Side-chain edits to a minibinder designed against FliJ

The target was the flagellar protein FliJ from Evansella caseinilytica. The site lay along its helices, where aromatic and aliphatic side chains were bordered by charged ones. The binder was a helical miniprotein of 89 residues. Every structure and binding outcome described here was computed, not measured.

Target sequence: MKESANDIEVLTQQLREVAEEQAVNEKERKKLERLEEDVGEFYRKEARLFDDFLSTWQRDSRMRHFLVEQQRSCRREQALTWENIEERREMLQKERRQLQEKETEFFTKRRTLTEAGKPQ

Starting binder sequence: MREERVRALREFLRELLESALSYLEEDGDDEDGRMIAEIVESRMERMEAIYAAARASSSPSEEIIERFERALEELEREVQEILREYRRA

Predicted structure:
């Protein structure tokens, strides 16, 4: 009786801690969505800049080749950034699933203990 | 001279970027802020390389200088918006 009530109190605290971690995870996922939007806009403006410069030096073969090299390098850097964002998104989604599993486990254990202690 | 103005804008933007990085480090590591600062720094370095190549090839026309000036002014606005977001956060 007293040991079951103590276990229920421990599980209640564990559920509170999971809820706090879930809130942090949700905040981080929303921050990442905003980061992805900001990075996307930044890169779209950069692509427009390259189009303008390529138009400007269209007839200068040396400058055109240099600009194409810079554009190629820029796209490699962008791909690394997108890969980093994707890896972080996957990690946050994995954490979200793990927290949901913990929540279900603790909730089920507490319900079972609560029901076992009820008088018939 | 317009070339001197382009140089001054580049120097101002580099100082602004260094200030943003220092601010982010002072409040602790912010991975998102670091990524954005690195992206901005990379664009700044690339613009400097493009301008240097243009100078080596031929003196830039007034139209080319104006395009560099507008691109730098746009980058300045983007960096200032980033700084405002991180100061509010």
């Amino acid at each position: 009786m007293k040991e079951s009530a103590n276990d229920i109190e421990v599980l209640t605290q564990q559920l509170r801690e999971v809820a706090e971690e879930q809130a942090v995870n949700e905040k981080e996922r929303k921050k990442l969505e905003r980061l992805e939007e900001d990075v996307g806009e930044f890169y779209r403006k950069e692509a427009r800049l390259f189009d303008d410069f390529l138009s400007t030096w269209q007839r200068d073969s040396r400058m055109r080749h240099f600009l194409v090299e810079q554009q190629r390098s820029c796209r490699r850097e962008q791909a690394l950034t997108w890969e980093n964002i994707e890896e972080r998104r996957e990690m946050l989604q994995k954490e979200r699933r793990q927290l949901q599993e913990k929540e279900t486990e603790f909730f089920t254990k507490r319900r079972t203990l609560t029901e076992a202690g009820k008088p018939q | 001279m317009r070339e001197e103005r382009v140089r001054a804008l580049r120097e101002f933007l580099r100082e602004l970027l260094e200030s943003a990085l220092s601010y982010l480090e002072e409040d602790g590591d912010d991975e998102d802020g670091r990524m954005i600062a690195e992206i901005v720094e990379s664009r700044m370095e690339r613009m400097e390389a493009i301008y240097a190549a243009a100078r080596a090839s031929s003196s830039p026309s007034e139209e080319i200088i104006e395009r560099f000036e507008r691109a730098l002014e746009e980058l300045e606005r983007e960096v200032q918006e980033i700084l405002r977001e991180y100061r509010r956060a």

Helix 2 of the starting binder supplied most of the interface. Its Met35 and Ile36 lay against target Leu35, Ile39 against target Val39, Phe42 and Tyr43, and Ile50 against target Phe53, Phe66 and Leu67. Helix 3 added contacts with target Phe42, Phe53, Thr56 and Trp57. A script chose the edits, and each trial was built on and compared with the working design, the best up to that point. Edits were carried forward only where stated.

In trial 1, L17D+R43N+F68V reduced predicted binding. Binder Arg43 had hydrogen-bonded to the backbone of target Phe42, whereas the shorter Asn43 bonded to target Glu46. Binder Val68 still reached target Phe53. Position 17 lay outside the interface, but a charge there may have disturbed the binder's fold.

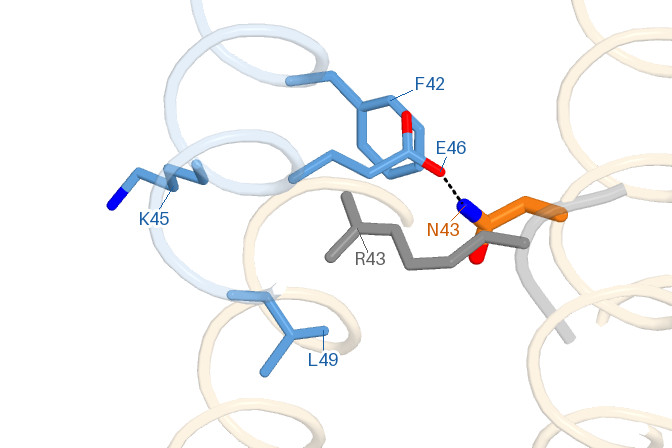
R43N near target Phe42, Lys45, Glu46 and Leu49, with the old side chain gray, the new one orange and target residues blue. These views use one predicted model apiece and draw its polar contacts as dashes; the text goes by what most predictions agree on, which may be fewer bonds.

In trial 2, I39W+V40I+S57Q was predicted to impair binding severely. Binder Ile39 and Val40 had both rested on target Phe42, and the edited binder could not be placed reliably. Tryptophan may have been too bulky for the space beside target Val39 and Tyr43, although its effect was not isolated.

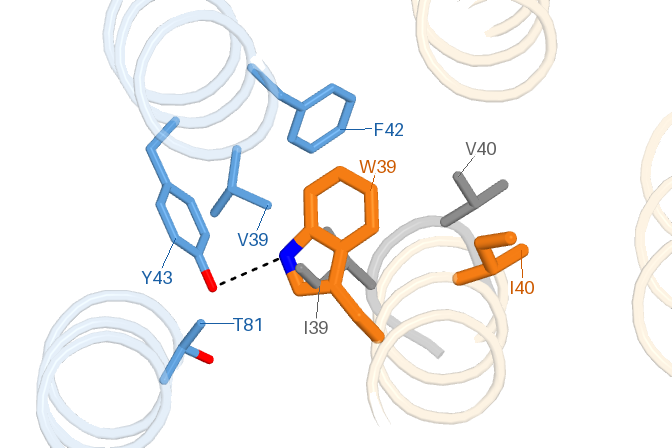
I39W and V40I with target Val39, Phe42, Tyr43 and Thr81.

With D32Y+I39Y in trial 3, the modelled interaction got weaker. Binder Tyr32 stayed against target Leu35 but lacked the aspartate's salt bridge to target Arg88. Binder Tyr39 retained target Phe42 and Tyr43 but lost Val39, again suggesting that a ring fitted there less well than isoleucine.

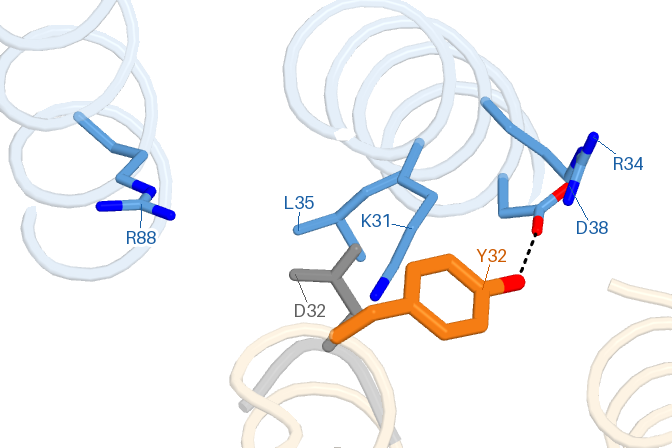
D32Y beside target Lys31, Leu35 and Arg88.

Trial 4, S42D+A53E, was computed to be unfavorable. Binder Ser42 had hydrogen-bonded to target Glu77, and aspartate put a like charge beside it instead. Binder Glu53 formed a salt bridge with target Arg62, while binder Arg46 lost contact with target Phe50. These mixed changes did not single out a cause.

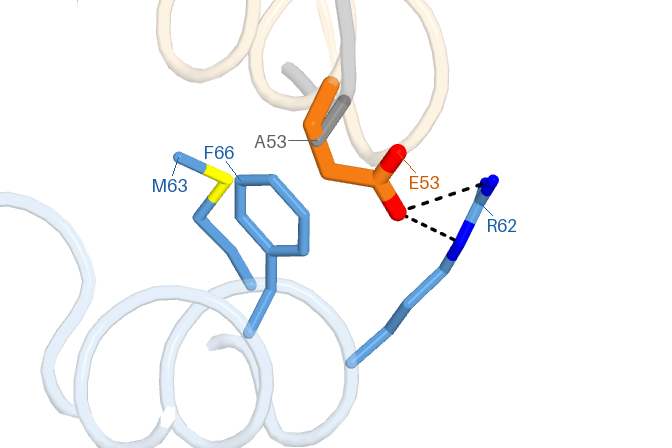
A53E with target Arg62, Met63 and Phe66.

In trial 5, D32S+S42P+A56R+I64K was predicted to be deleterious. Binder Ser32 gave up the contacts with target Leu35 and Arg88, and binder Lys64 lost target Trp57. Proline at position 42 removed the hydrogen bond to target Glu77 and, lacking a backbone amide hydrogen, may also have distorted helix 2.

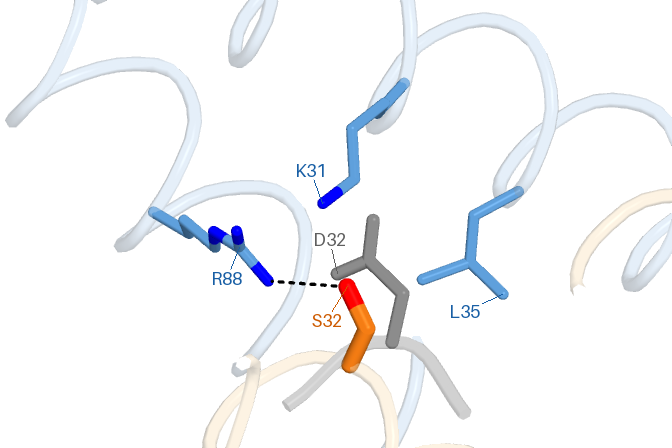
D32S near target Lys31, Leu35 and Arg88.

Trial 6 introduced I50L+E74R, and predicted binding was greatly reduced. No dependable bound arrangement emerged. Binder Ile50 had sat among target Phe53, Phe66 and Leu67, whereas binder Glu74 had only grazed target Lys45. Either the altered branching at position 50 or a positive charge near that lysine could have been responsible.

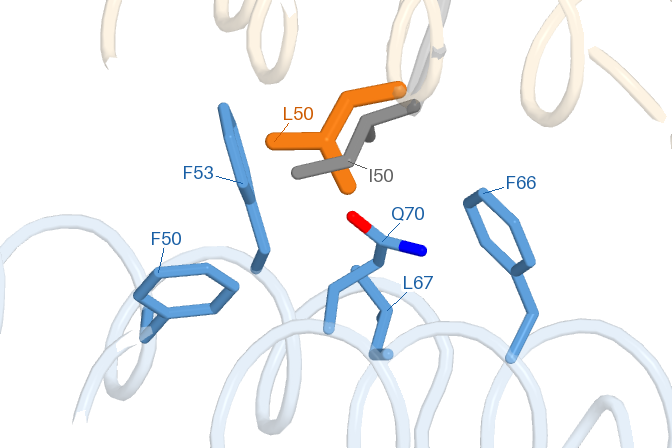
I50L among target Phe50, Phe53, Phe66 and Leu67.

In trial 7, M35I+M47R+I64K+R87L was computed to be highly unfavorable, leaving the binder's placement uncertain. Binder Met35 had spanned target Leu35, Thr81, Asn84 and Ile85, and binder Met47 and Ile64 had touched target Leu49 and Trp57, respectively. Shortening the first side chain while charging the others plausibly disrupted packing along the site.

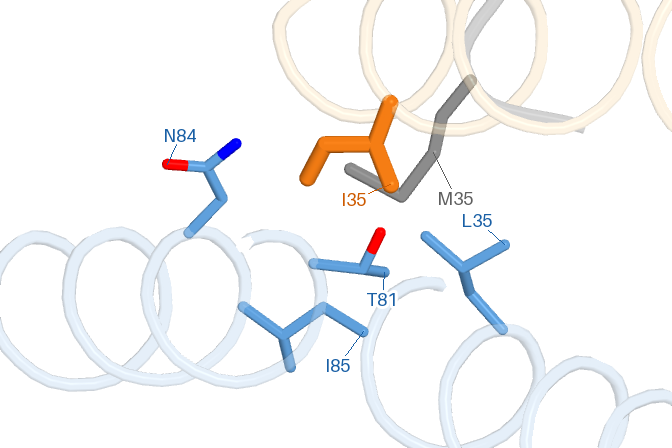
M35I with target Leu35, Thr81, Asn84 and Ile85.

Trial 8, A49M+S57Y+R67W+F68Y, left predicted binding essentially unchanged. Tyr57, in a binder loop, settled against target Arg62 and Met63. Binder Trp67 exchanged a hydrogen bond to target Thr56 for contact with target Phe53, which binder Tyr68 no longer held. The gains and losses may have cancelled.

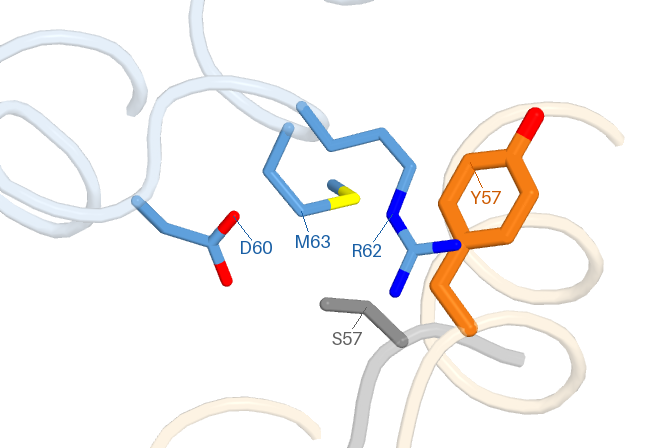
S57Y beside target Asp60, Arg62 and Met63.

In trial 9, E31D+D32N+M47L was predicted to improve binding and entered the working design. Binder Asn32 remained against target Leu35 and replaced the salt bridge to target Arg88 with a hydrogen bond, preserving a polar link that tyrosine and serine had lost. Binder Leu47 touched target Phe53 instead of Leu49, and binder Asp31 stayed peripheral. Binder Asp29 and Arg67 also gained salt bridges to target Lys31 and Asp52, so the benefit could not be assigned to one edit.

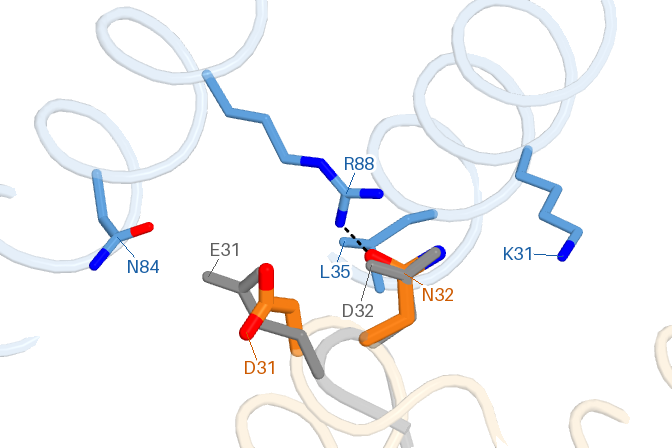
D32N and E31D with target Lys31, Leu35, Asn84 and Arg88.

With D29E+I82Y in trial 10, the modelled interaction got stronger, and both edits were kept. Binder Tyr82 preserved the contact with target Asp38 and also reached target Phe42, a suitable partner for an aromatic ring. Binder Glu29 lost the salt bridge to target Lys31 but escaped the like charge of target Glu28. Either edit may have helped.

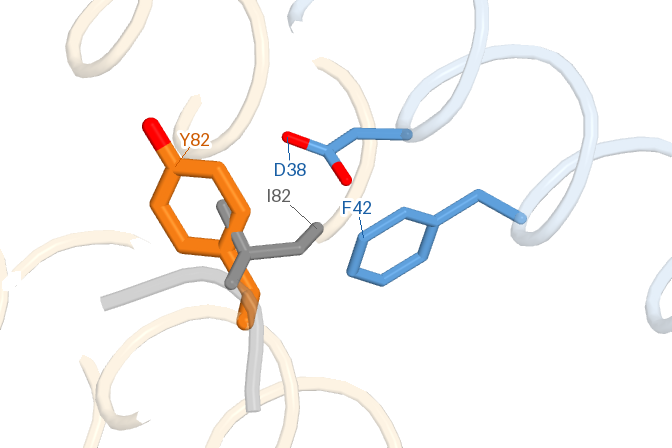
I82Y beside target Asp38 and Phe42.

In trial 11, N32M+A49M+I64Y+F68M sharply reduced predicted binding. Binder Met32 touched a broad patch around target Leu35 but lost the hydrogen bond to the backbone of target Lys31. Binder positions 64 and 68 both disengaged from target Trp57, and the latter also from Phe53. Wider contact at one end apparently did not offset these losses.

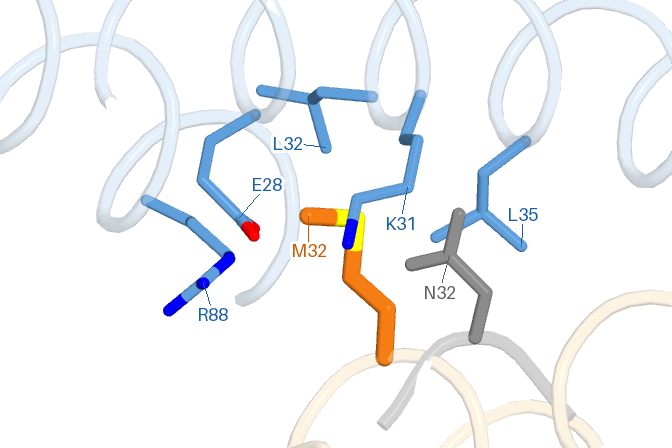
N32M among target Glu28, Lys31, Leu32, Leu35 and Arg88.

Trial 12, E38L+A53E+A54L+I64K, was predicted to be beneficial and became the working design. Binder Glu53 added a salt bridge to target Arg62 while staying against Met63 and Phe66. Binder Leu54 offered target Trp57 a larger nonpolar side chain, and binder Lys64 lay along target Thr56 and Trp57. Binder Leu38 made no lasting contact. Because A53E and I64K had also appeared in unfavorable combinations, their value probably depended on the surrounding sequence.

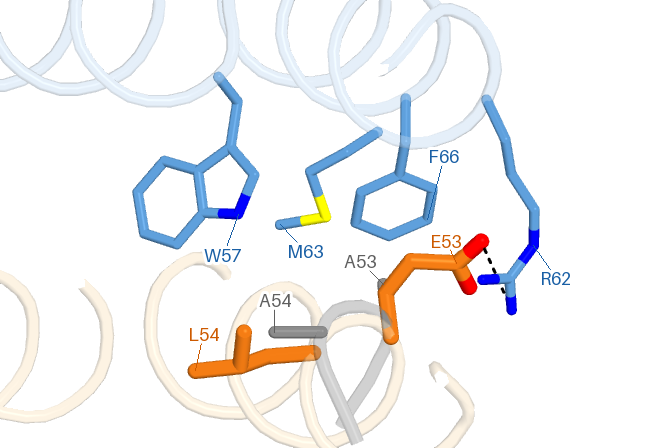
A53E and A54L with target Trp57, Arg62, Met63 and Phe66.

After V40I+L47F+K64R in trial 13, the modelled interaction became much weaker. Binder Phe47 reached target Leu49 and Phe50, but the binder shifted on the target. Its Ile40 lost target Phe42, its Arg64 lost target Thr56 and Trp57, and its Met35 lost target Thr81. The added bulk may have displaced the helices.

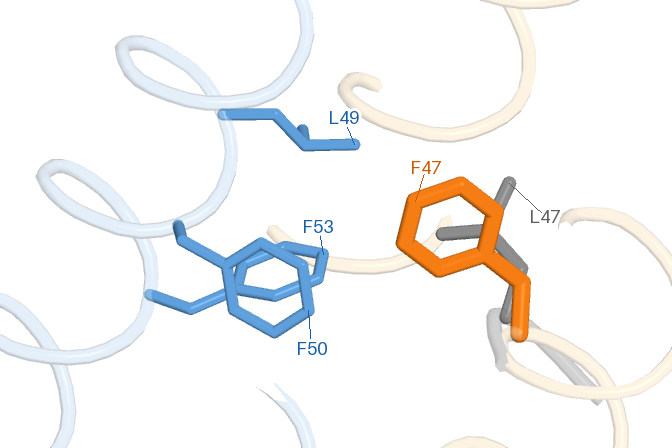
L47F near target Leu49, Phe50 and Phe53.

In trial 14, M35I+L72F was predicted to be strongly deleterious, and no reliable complex was obtained. Binder Met35 had bridged target Leu35, Thr81 and Ile85. As in trial 7, the shorter, branched isoleucine may have been unable to do so. Binder Leu72 had no stable target contact, but enlarging it could have strained the fold.

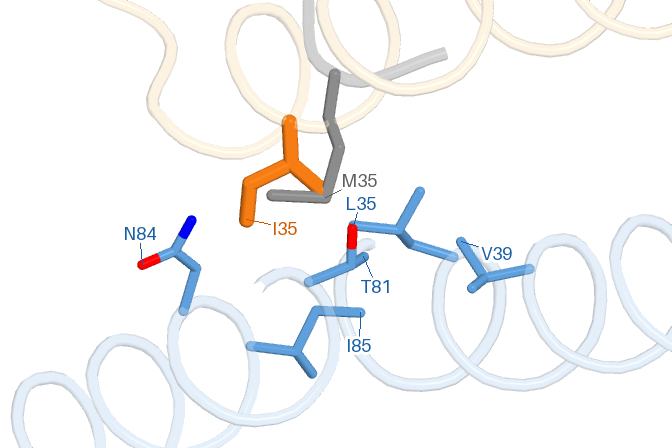
M35I among target Leu35, Val39, Thr81 and Ile85.

Trial 15, N32L+E78V, greatly reduced predicted binding and left the binding mode unresolved. A leucine side chain could not reproduce the hydrogen bond from binder Asn32 to the backbone of target Lys31. Valine was probably too short to replace binder Glu78 against target Phe42 and Lys45.

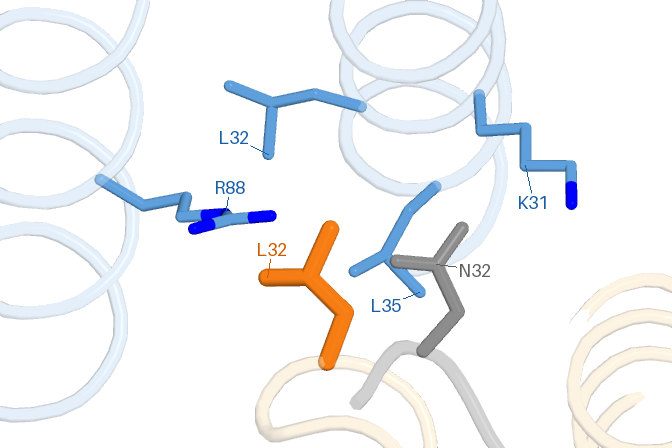
N32L with target Lys31, Leu32, Leu35 and Arg88.

In trial 16, A71G+Y86Q was predicted to be neutral. Removing the methyl group of binder Ala71 loosened its contact with target Leu49 and Phe53, and binder Gln86 only brushed target Asp38. That alanine contact seemed dispensable, at least in this combination.

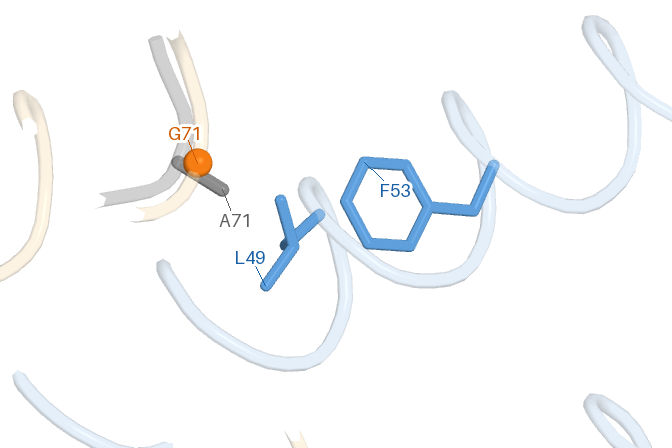
A71G beside target Leu49 and Phe53.

With E85R+Y86Q in trial 17, predicted binding was about the same. Binder Arg85 turned a like-charge approach to target Asp38 into a salt bridge, and binder Gln86 again stayed marginal. A salt bridge at the edge of a site may add little because water competes for both charges.

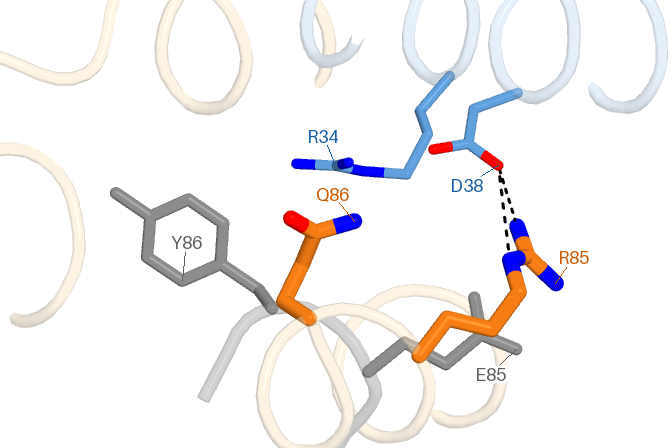
E85R and Y86Q near target Arg34 and Asp38.

Trial 18, R46D+L54Y+A56N+A71D, was computed to be very unfavorable, with no well-defined placement of the binder. Binder Arg46 had paired with target Glu46 and Glu77, both of which would be expected to repel aspartate. Binder Asp71 brought a charge to a position facing target Leu49 and Phe53, and binder Tyr54 may have crowded target Trp57.

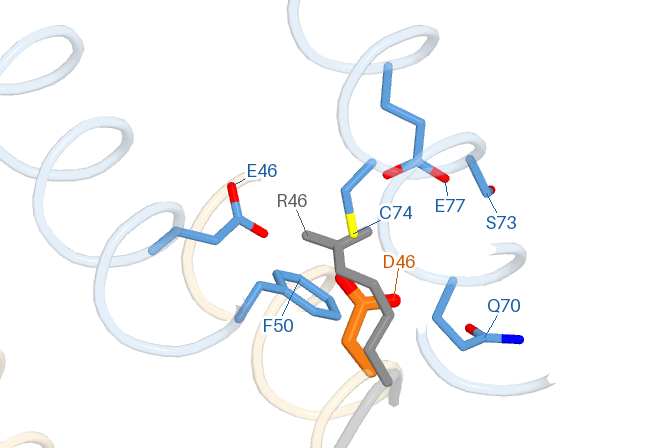
R46D among target Glu46, Gln70, Cys74 and Glu77.

In trial 19, S42D+E85R had no clear effect on predicted binding. Binder Arg85 again paired with target Asp38, while binder Asp42 traded the hydrogen bond to target Glu77 for a like-charge approach. Binder Arg46 left target Glu46 and hydrogen-bonded to target Gln70 and Ser73, which may have compensated. Aspartate at position 42 was thus tolerated here, despite the outcome of trial 4.

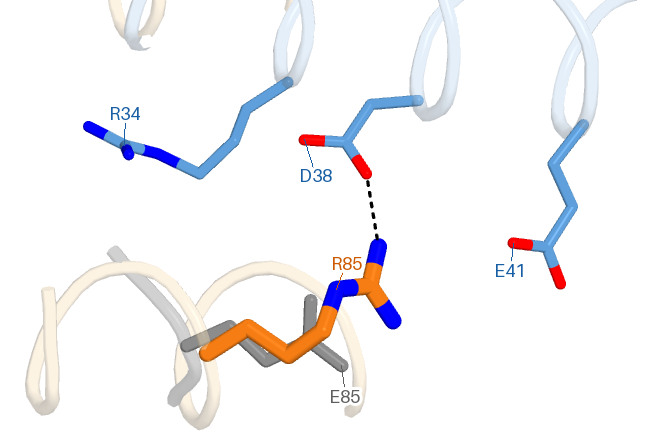
E85R with target Arg34, Asp38 and Glu41.

The best design overall was that of trial 12, which carried D29E+E31D+D32N+E38L+M47L+A53E+A54L+I64K+I82Y. Its predicted binding was much improved over the start, and its interface was modelled with confidence.

Final binder sequence: MREERVRALREFLRELLESALSYLEEDGEDDNGRMIALIVESRMERLEAIYAELRASSSPSEEKIERFERALEELEREVQEYLREYRRA

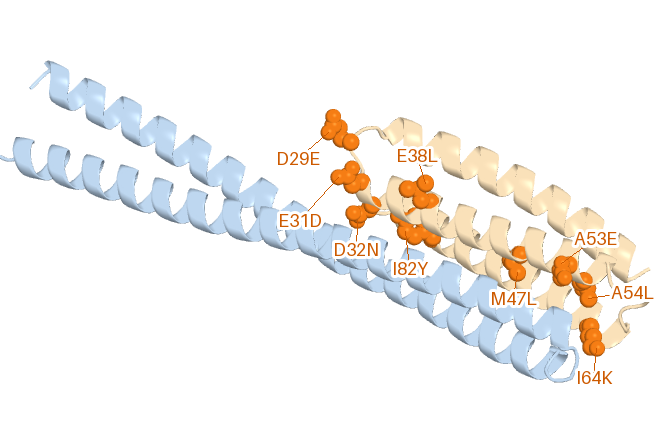
The final complex, with the target pale blue, the binder pale orange and side chains that differ from the start as orange spheres.

The predictions favored a closely fitted nonpolar face on binder helix 2, although every trial combined edits and preferences at single positions remained inferences. That face placed Met35 against target Leu35, Thr81 and Ile85; Ile36, Ile39 and Val40 around target Val39, Phe42 and Tyr43; Ile50 against target Phe53, Phe66 and Leu67; and Leu54 on target Trp57. The favored polar residues were Asn32, hydrogen-bonding to the backbone of target Lys31; Arg43 and Arg46, facing target Glu46 and Glu77; and Glu53, pairing with target Arg62. On helix 3, the predictions favored keeping Lys64 against target Trp57, Phe68 against target Phe53, and Glu78 and Tyr82 against target Phe42.

The changes to avoid, judging from combinations with reduced predicted binding, were aromatic rings at binder positions 39 and 47, larger uncharged side chains or serine at 32, proline within helix 2, and an acid at 46. Even the conservative M35I and I50L appeared only in designs with large predicted losses, whereas an added salt bridge to target Asp38 brought no computed gain.